# Reading an Antibody Interface, Mutation by Mutation

The target is 16 kDa phloem protein 1 from Rhodamnia argentea.

Target sequence: MPILMTEGILEVLLVNAEGIQHPHLIWKPTYYLIAECGAHVHRTKISSGKDDKAWWNEKFAFELQPSDFRNSTHLKIRIKKSGFFSQGTFAGETIIYLGGIFSEGLDRGSLEVEPAPYNVVLEDNTYRGQITLGLKFIANVCTNLK

Starting design, heavy then light variable domain, each numbered sequentially along its own chain: VH: QVQLQESGPGLVAPSQSLSITCTVSGFPLAISYINWVRQPPGKGLEWLGMIDYSGDTDYNSALKSRLSISKDNSKSQVFLKMNSLHTDDTARYYCARDIFGSLAYWGQGTTLTVSS VL: DIVLTQSPASLSASVGETVTITCRASGNVDIFLAWYQQKQGKSPQLLVYYASKLADGVPSRFSGSGSGTQYSLKINSLQPDDFGSYYCQHDDKNSVTFGGGTKLEIK

Predicted starting complex, target first:
Amino acid sequence: MPILMTEGILEVLLVNAEGIQHPHLIWKPTYYLIAECGAHVHRTKISSGKDDKAWWNEKFAFELQPSDFRNSTHLKIRIKKSGFFSQGTFAGETIIYLGGIFSEGLDRGSLEVEPAPYNVVLEDNTYRGQITLGLKFIANVCTNLK
Amino acid sequence: QVQLQESGPGLVAPSQSLSITCTVSGFPLAISYINWVRQPPGKGLEWLGMIDYSGDTDYNSALKSRLSISKDNSKSQVFLKMNSLHTDDTARYYCARDIFGSLAYWGQGTTLTVSS
Amino acid sequence: DIVLTQSPASLSASVGETVTITCRASGNVDIFLAWYQQKQGKSPQLLVYYASKLADGVPSRFSGSGSGTQYSLKINSLQPDDFGSYYCQHDDKNSVTFGGGTKLEIK
Repeated sequence: MPILMTEGILEVLLVNAEGIQHPHLIWKPTYYLIAECGAHVHRTKISSGKDDKAWWNEKFAFELQPSDFRNSTHLKIRIKKSGFFSQGTFAGETIIYLGGIFSEGLDRGSLEVEPAPYNVVLEDNTYRGQITLGLKFIANVCTNLK
Repeated sequence: QVQLQESGPGLVAPSQSLSITCTVSGFPLAISYINWVRQPPGKGLEWLGMIDYSGDTDYNSALKSRLSISKDNSKSQVFLKMNSLHTDDTARYYCARDIFGSLAYWGQGTTLTVSS
Repeated sequence: DIVLTQSPASLSASVGETVTITCRASGNVDIFLAWYQQKQGKSPQLLVYYASKLADGVPSRFSGSGSGTQYSLKINSLQPDDFGSYYCQHDDKNSVTFGGGTKLEIK
């Protein structure tokens, strides 16, 4: 399918997370995220702690195929601990549904959602943590037959 | 068909600079991640750095002060520059396209010899 | 800073044998581990990504496995074309590194 393939980019701006720390810890833990979109997986840098939040200020992107746009795709984010004995253990999870962003972005050529908080299910099954991230979808990045 | 091809000077004197061009085809450079890797004769692979879709770069920390990676999307080219060359920089230099966090497509590489 | 330790560094085997090469990471790499084959005088080629997924065109006699810090590449029924060097690699944008390589030689 050389010339009719529509490709796109989903760009993620990961800002910070809050409300994911245990209140009894003397030492503030650090975290990294595993972000999944379709067959694509991204592991983020390790966060830094400031103002009782975990900070990344990290931008990354997924290269998407047309099938990704048609199948009500979601962005699944798992938060993992980075530290003594807890390295790589689950700290929280969120799922962000992308169907509306893809459909509107395909119609307009792109769509940007400003950074906003998304609720996180924590390891104790409470729904009190938040991740702040922005999303930008850029459609019609034609591969061009060069 | 995805292709990457490196071209460079072949032979360079110590203390001078290296410039290598990676020309790509069969995929859109503008949304791609491109990495540079080198291999000294008879030795293993060493990652040098990468350039992401937006033009942001990251480098091997041991070499960062001497490396610069840039690209020109309109020419489908990625550039590697390395300053202050040493004989230890003698190697085959590769560019590679990163898909799924892995170097899925590699150029044939170009040999650099640093010698008087 | 992740360090990848491959073993063995060198391995002799006959056509038709099954071999296993291991890669140990100094920290959890969360399946972000790839395997490459490099034949003499050629560029590396991707065999396995995400620890266990075969790249397009790679024969099913190759398989990757592992999790956390311990990973393996298994080659069943060695063919003459399989001799060469094998590298593991970790790339997750926090750390990019290659293992030291395993040279697979004909016995």

All structures and binding effects here are computed rather than measured, and experiments might show something different.

## Heavy CDR-H1 and light CDR-L1, around Glu63 and Arg43

What happens when the working design takes two mutations, heavy isoleucine 31 to arginine and light aspartate 30 to glycine? Heavy Ile31 packs against the target's Ile9, Glu63 and Val141. Light Asp30 hydrogen-bonds to and packs on the target's Tyr32, and forms salt bridges with its Arg43 and Lys80.

Prediction: Predicted affinity decreases sharply, and the working design stays as it is. The model cannot place this mutant reliably, so no new contacts can be read. Glycine has no charge to offer Arg43 and Lys80, which may contribute, but the two mutations cannot be separated.

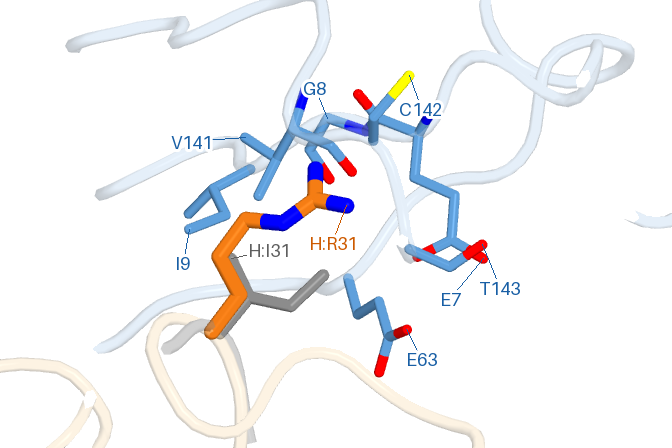
Heavy isoleucine 31 (gray) to arginine (orange), with the variant laid onto the earlier design's pose, near target residues (blue) Ile9, Glu63 and Val141. Each close-up shows one of several predicted models, with close polar atoms joined by dashes; a bond that most other predictions lack is treated as absent in the text.

## Heavy CDR-H2 and light CDR-L3, around Phe60 and Lys45

What does heavy tyrosine 53 to leucine do? Tyr53 hydrogen-bonds to the target's Glu11 and packs on Glu11, Phe60 and Ala61.

Prediction: Predicted affinity increases, and Leu53 joins the working design. Leucine packs on the target's Lys59 and Phe60, and the whole pose shifts. Heavy Tyr33 now packs on His42, heavy Asp52 forms a salt bridge with Lys45, and light Lys93 reaches Thr44. In exchange, heavy Phe100 leaves His40 and light Asp30 loses Lys80. A nonpolar side chain probably suits Phe60, though the shift may matter as much.

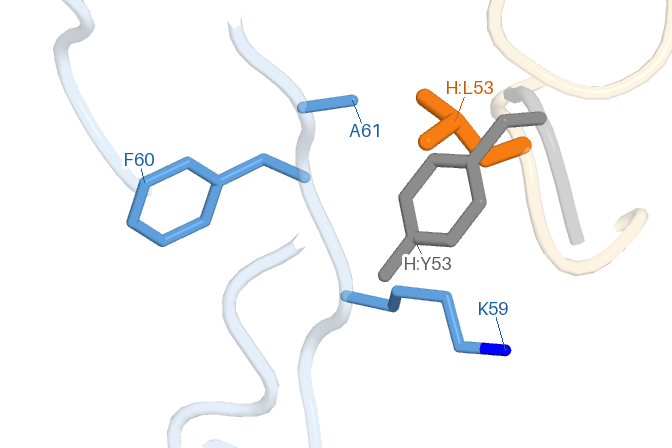
Heavy tyrosine 53 to leucine, with the old binder laid onto the new pose, near the target's Lys59, Phe60 and Ala61.

What if light asparagine 94 becomes tyrosine? Asn94 packs on the target's Lys45, and its side chain hydrogen-bonds to the backbone of Ile46.

Prediction: Predicted affinity decreases, so Asn94 stays. Tyr94 keeps both interactions and adds packing on Ile46. Heavy Phe100 regains His40 and light Lys93 packs on Arg43, but the salt bridge between heavy Asp52 and Lys45 disappears. The larger ring may disturb that charge pair, a cost the extra packing does not seem to cover.

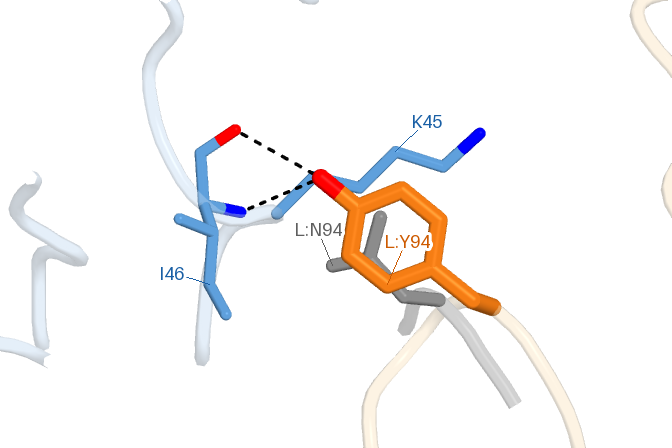
Light asparagine 94 to tyrosine, near the target's Lys45 and Ile46.

## Around Asn144, Arg43 and Lys45

Does heavy glycine 26 to proline matter? Gly26 makes only slight contact with the target's Asn144.

Prediction: Predicted affinity holds about level, and the mutation is not carried forward. Pro26 packs on Asn144, and the side chain of heavy Tyr105 gains a hydrogen bond to the backbone of Lys146. The contacts do not explain why these additions bring no gain.

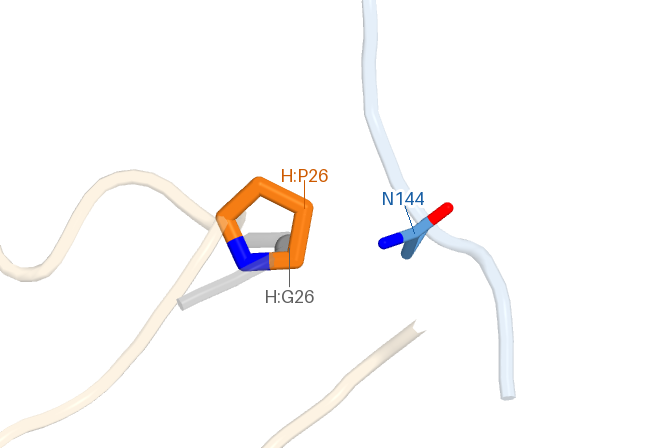
Heavy glycine 26 to proline, near the target's Asn144.

What follows from a mutant with heavy aspartate 52 to glycine and light aspartate 30 to proline? Asp52 holds a salt bridge with the target's Lys45. Asp30 hydrogen-bonds to Tyr32 and forms a salt bridge with Arg43.

Prediction: Predicted affinity falls steeply, and both aspartates remain. The model has no trustworthy placement for this mutant, so its contacts stay unknown. Each mutation removes a negative charge that faces a positive target residue, a plausible cause, but their shares cannot be told apart.

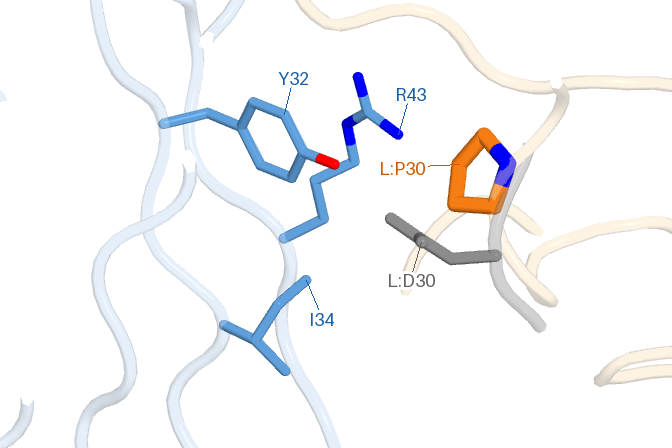
Light aspartate 30 to proline, with the variant laid onto the earlier design's pose, near the target's Tyr32, Ile34 and Arg43.

How does light lysine 93 to tyrosine fare? Lys93 packs on the target's Thr44 and Lys45.

Prediction: Predicted affinity decreases greatly, so lysine is kept. Tyr93 only grazes Arg43 and Ile46, and light Asn94 loses its hydrogen bond to the backbone of Ile46. Light Asp30 regains its salt bridge with Lys80, which evidently does not compensate. The bulky ring may simply fit this spot less well than lysine's flexible chain.

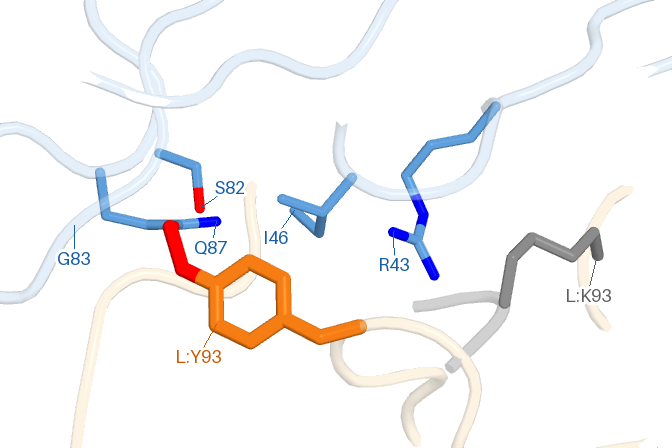
Light lysine 93 to tyrosine, with the old binder laid onto the new pose, near the target's Arg43 and Ile46.

What if heavy proline 28 becomes tyrosine while light aspartate 30 becomes lysine? Pro28 has no lasting contact with the target. Asp30 still bonds to Tyr32 and pairs with Arg43.

Prediction: There is a large decrease in predicted affinity, and neither mutation is adopted. Once more the modelled placement is too uncertain to read contacts from. Lysine would bring positive charge towards Arg43, so repulsion is a reasonable suspicion, though Tyr28 may also play a part.

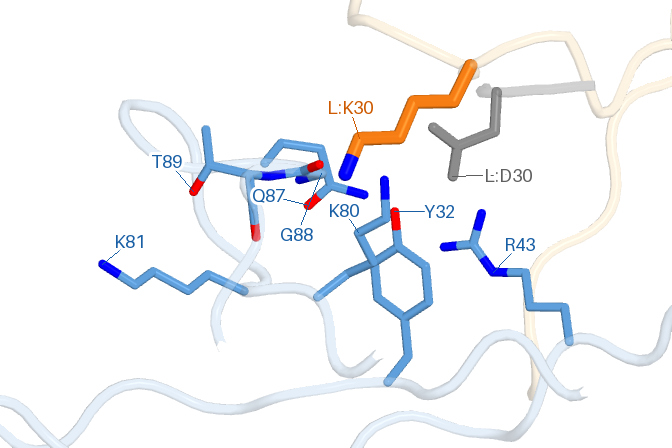
Light aspartate 30 to lysine, with the variant laid onto the earlier design's pose, near the target's Tyr32, Arg43 and Lys80.

And heavy glycine 26 to tyrosine together with heavy aspartate 52 to valine? Gly26 lightly touches the target's Asn144, while Asp52 pairs with Lys45.

Prediction: Predicted affinity drops far below that of the working design, which is unchanged. Tyr26 brushes Thr143, Asn144 and Lys146, and Val52 finds no stable partner. Contacts also vanish elsewhere: heavy Ile31 with Glu63, heavy Tyr33 with His42, and light Asn94 with the backbone of Ile46. Uncharged valine cannot pair with Lys45, which probably hurts, but Tyr26 may share the blame.

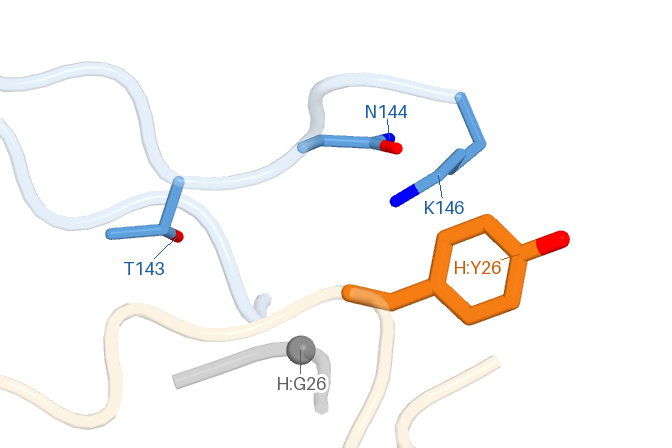
Heavy glycine 26 to tyrosine, near the target's Thr143, Asn144 and Lys146.

## Around Val41, Arg43 and Glu63

Can light tyrosine 50 become isoleucine? Tyr50 packs on the target's Val41, and its side chain hydrogen-bonds to that residue's backbone.

Prediction: Predicted affinity is essentially unchanged, and tyrosine stays. Ile50 makes no lasting contact, but heavy Pro28 now packs on Glu63, and heavy Phe100 packs on His40 and Val41. These gains may offset what is lost.

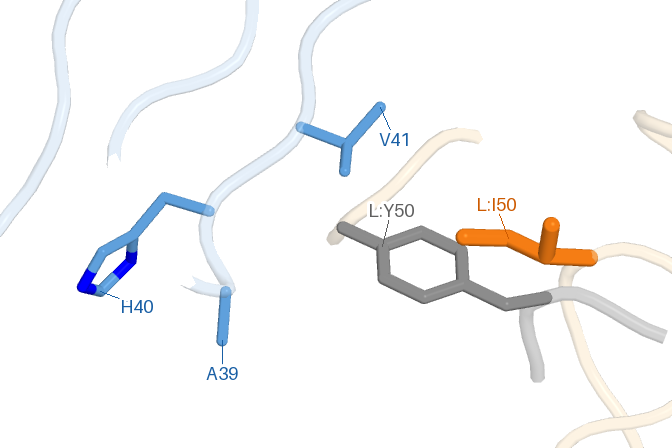
Light tyrosine 50 to isoleucine, near the target's Ala39, His40 and Val41.

What do heavy isoleucine 99 to lysine and light aspartate 92 to asparagine do together? Ile99 has no stable target contact, while Asp92 packs on the target's Arg43.

Prediction: Predicted affinity increases, and both mutations enter the working design. Lys99 comes lightly against Glu63. Asn92 still packs on Arg43 and now hydrogen-bonds to it through its own backbone. Light Asp30 also packs on Tyr32 and Ile34 and regains its salt bridge with Lys80. Lysine's charge is opposite to that of Glu63, which may help, but the gain belongs to the pair.

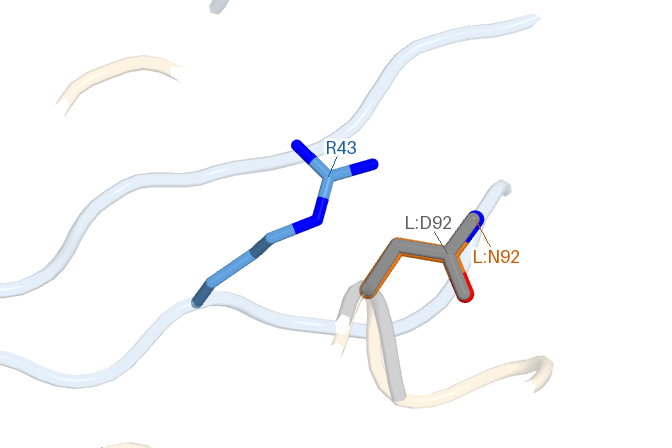
Light aspartate 92 to asparagine, near the target's Arg43.

What comes of light aspartate 30 to glutamate with light serine 95 to leucine? Asp30 now hydrogen-bonds to Tyr32, packs on Tyr32 and Ile34, and pairs with Arg43 and Lys80. Ser95 has no steady contact.

Prediction: Predicted affinity stays about the same, and neither mutation is kept. Glu30 gives up only the packing on Ile34, Leu95 touches nothing consistently, and heavy Asp52 adds packing on Lys45. Glutamate carries the same negative charge as aspartate, which probably explains the preserved salt bridges.

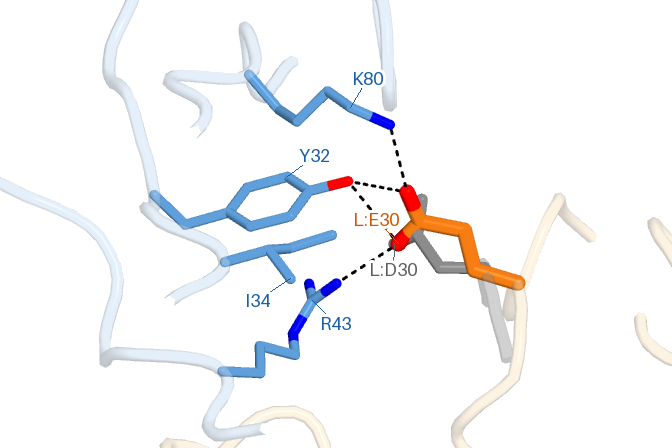
Light aspartate 30 to glutamate, near the target's Tyr32, Ile34, Arg43 and Lys80.

What if heavy tyrosine 33 becomes phenylalanine and heavy arginine 97 becomes proline? Tyr33 packs on the target's His42 and hydrogen-bonds to Glu58. Arg97 forms a salt bridge with Glu63.

Prediction: Predicted affinity decreases, so Tyr33 and Arg97 remain. Phe33 still packs on His42 but loses Glu58, and Pro97 has no steady contact. Heavy Pro28 gains Glu63 and heavy Ile31 gains Ala61, while light Ile31 leaves Val41 and light Asn92 loses its backbone hydrogen bond to Arg43. The lost polar and charged partners for two glutamates are a likely cause, with their shares unresolved.

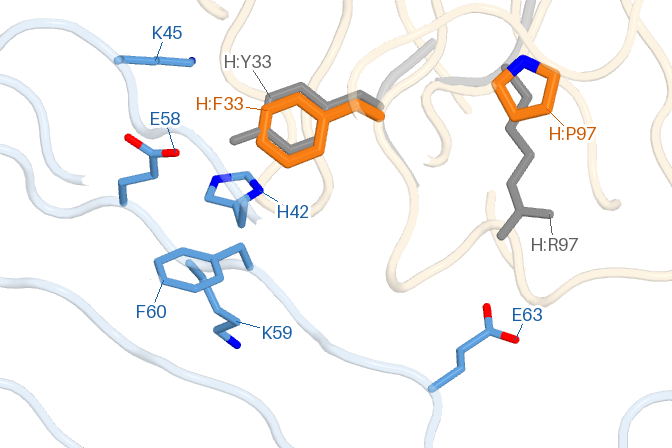
Heavy tyrosine 33 to phenylalanine and heavy arginine 97 to proline, near the target's His42, Glu58 and Glu63.

How does a mutant with heavy glycine 101 to methionine and light aspartate 30 to glutamate compare? Gly101 has no steady target contact. Asp30 bonds to and packs on Tyr32, packs on Ile34, and pairs with Arg43 and Lys80.

Prediction: Predicted affinity increases, and both mutations are carried forward. Met101 packs on His42 and Arg43. Glu30 keeps everything except Ile34, light Asn94 gains packing on Ile46, and light Lys93 leaves Thr44. Methionine's larger nonpolar side chain may supply useful packing where glycine offers none, but no mutant tests it alone.

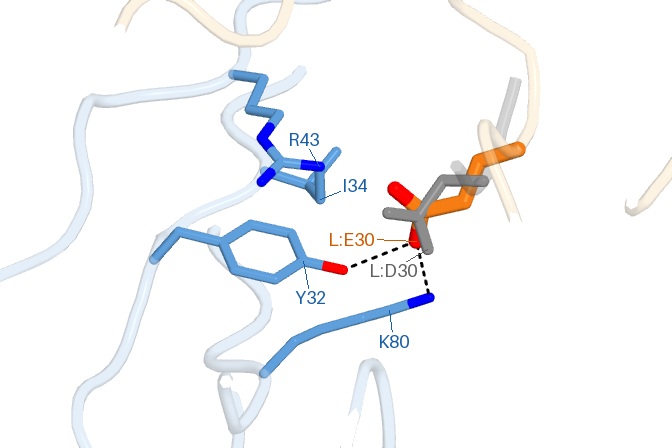
Light aspartate 30 to glutamate, near the target's Tyr32, Ile34, Arg43 and Lys80.

## Around Ile9, His40 and Lys59

Does heavy isoleucine 31 to phenylalanine change anything? Ile31 packs on the target's Ile9 and Glu63.

Prediction: No clear change in predicted affinity appears, and isoleucine stays. Phe31 holds Ile9, trades Glu63 for Glu11 and Ile138, and light Asn94 loses its packing on Ile46. Both side chains are nonpolar, so either probably suits Ile9.

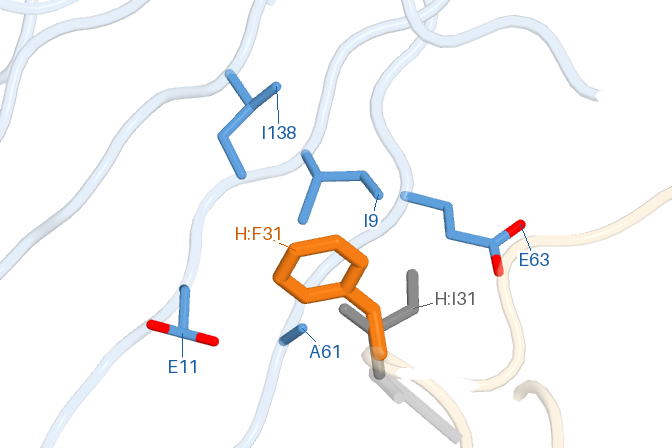
Heavy isoleucine 31 to phenylalanine, near the target's Ile9, Glu11, Glu63 and Ile138.

What about heavy phenylalanine 100 to tyrosine with light tyrosine 50 to aspartate? Phe100 just touches the target's His40. Tyr50 packs on Val41 and bonds to its backbone.

Prediction: Predicted affinity decreases strongly, and the working design is retained. Tyr100 still just touches His40, but Asp50 has no lasting contact. Light Ile31 and Phe32 both leave Val41, and light Asn92 stops packing on Arg43. Since isoleucine at light 50 was tolerated, a charged group near nonpolar Val41 may be the trouble, although Tyr100 cannot be excluded.

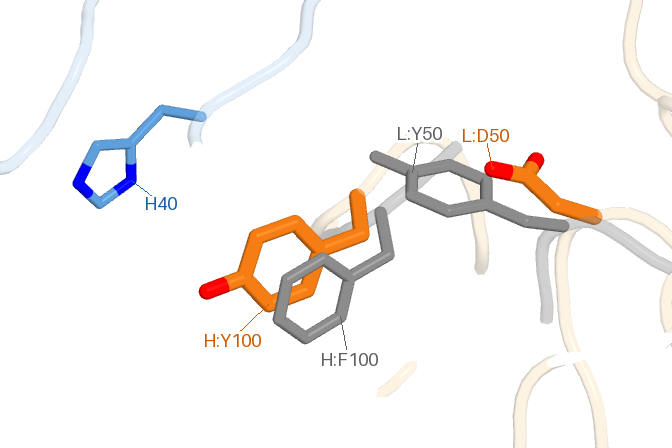
Light tyrosine 50 to aspartate and heavy phenylalanine 100 to tyrosine, with the old binder laid onto the new pose, near the target's His40.

What do heavy glycine 26 to alanine and heavy serine 54 to threonine add? Gly26 has no steady contact at this stage, and Ser54 lightly touches the target's Lys59.

Prediction: Predicted affinity remains about level, and neither mutation is adopted. Ala26 grazes Asn144, Thr54 packs on Lys59, and heavy Lys99 forms a salt bridge with Glu63. The contacts do not show why these additions fail to help.

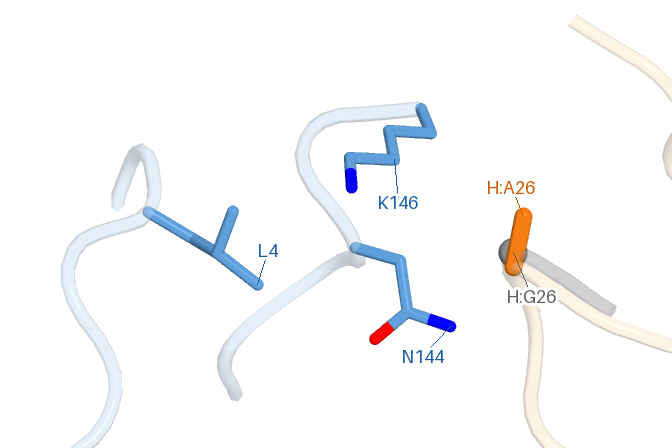
Heavy glycine 26 to alanine, near the target's Leu4, Asn144 and Lys146.

## The final design and what this target wants

The best design overall carries heavy Leu53, Lys99 and Met101 and light Glu30 and Asn92. Its predicted affinity is far above that of the start, and its interface is modelled with confidence.

Final design, heavy then light: VH: QVQLQESGPGLVAPSQSLSITCTVSGFPLAISYINWVRQPPGKGLEWLGMIDLSGDTDYNSALKSRLSISKDNSKSQVFLKMNSLHTDDTARYYCARDKFMSLAYWGQGTTLTVSS VL: DIVLTQSPASLSASVGETVTITCRASGNVEIFLAWYQQKQGKSPQLLVYYASKLADGVPSRFSGSGSGTQYSLKINSLQPDDFGSYYCQHDNKNSVTFGGGTKLEIK

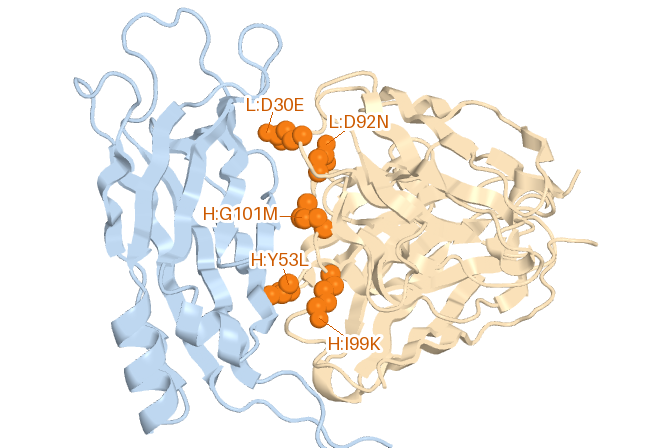
The whole final complex, with the target in pale blue, the binder in pale orange, and the side chains that differ from the start as orange spheres.

The predictions favor negative charge facing the target's Arg43, Lys45 and Lys80. At light 30, aspartate and glutamate both serve, while glycine, proline and lysine each appear in mutants that fall sharply. Heavy Asp52 pairs with Lys45, and the mutants replacing it with glycine or valine also drop far. All of these losses involve a second mutation, so the pattern is suggestive rather than proven.

Near Glu58 and Glu63, the predictions favor keeping heavy Tyr33 and Arg97, though these were only tested together. Lysine at heavy 99 arrives with a gain shared with light Asn92.

For packing, leucine at heavy 53 is favored over tyrosine on its own evidence. Methionine at heavy 101 looks useful beside His42 and Arg43, again within a pair. Heavy 31 accepts isoleucine or phenylalanine beside Ile9, while arginine there is suspect but not isolated.

On the light chain, Lys93 and Asn94 are best left alone, since tyrosine lowers predicted affinity at either position by itself. Light 50 tolerates isoleucine, but aspartate is a risk. Heavy 26 offers little: proline alone, or alanine with Thr54, changes almost nothing.

The broad lesson is to match charges first, fill nonpolar spots with side chains that fit, and not assume that more contacts mean a higher predicted affinity.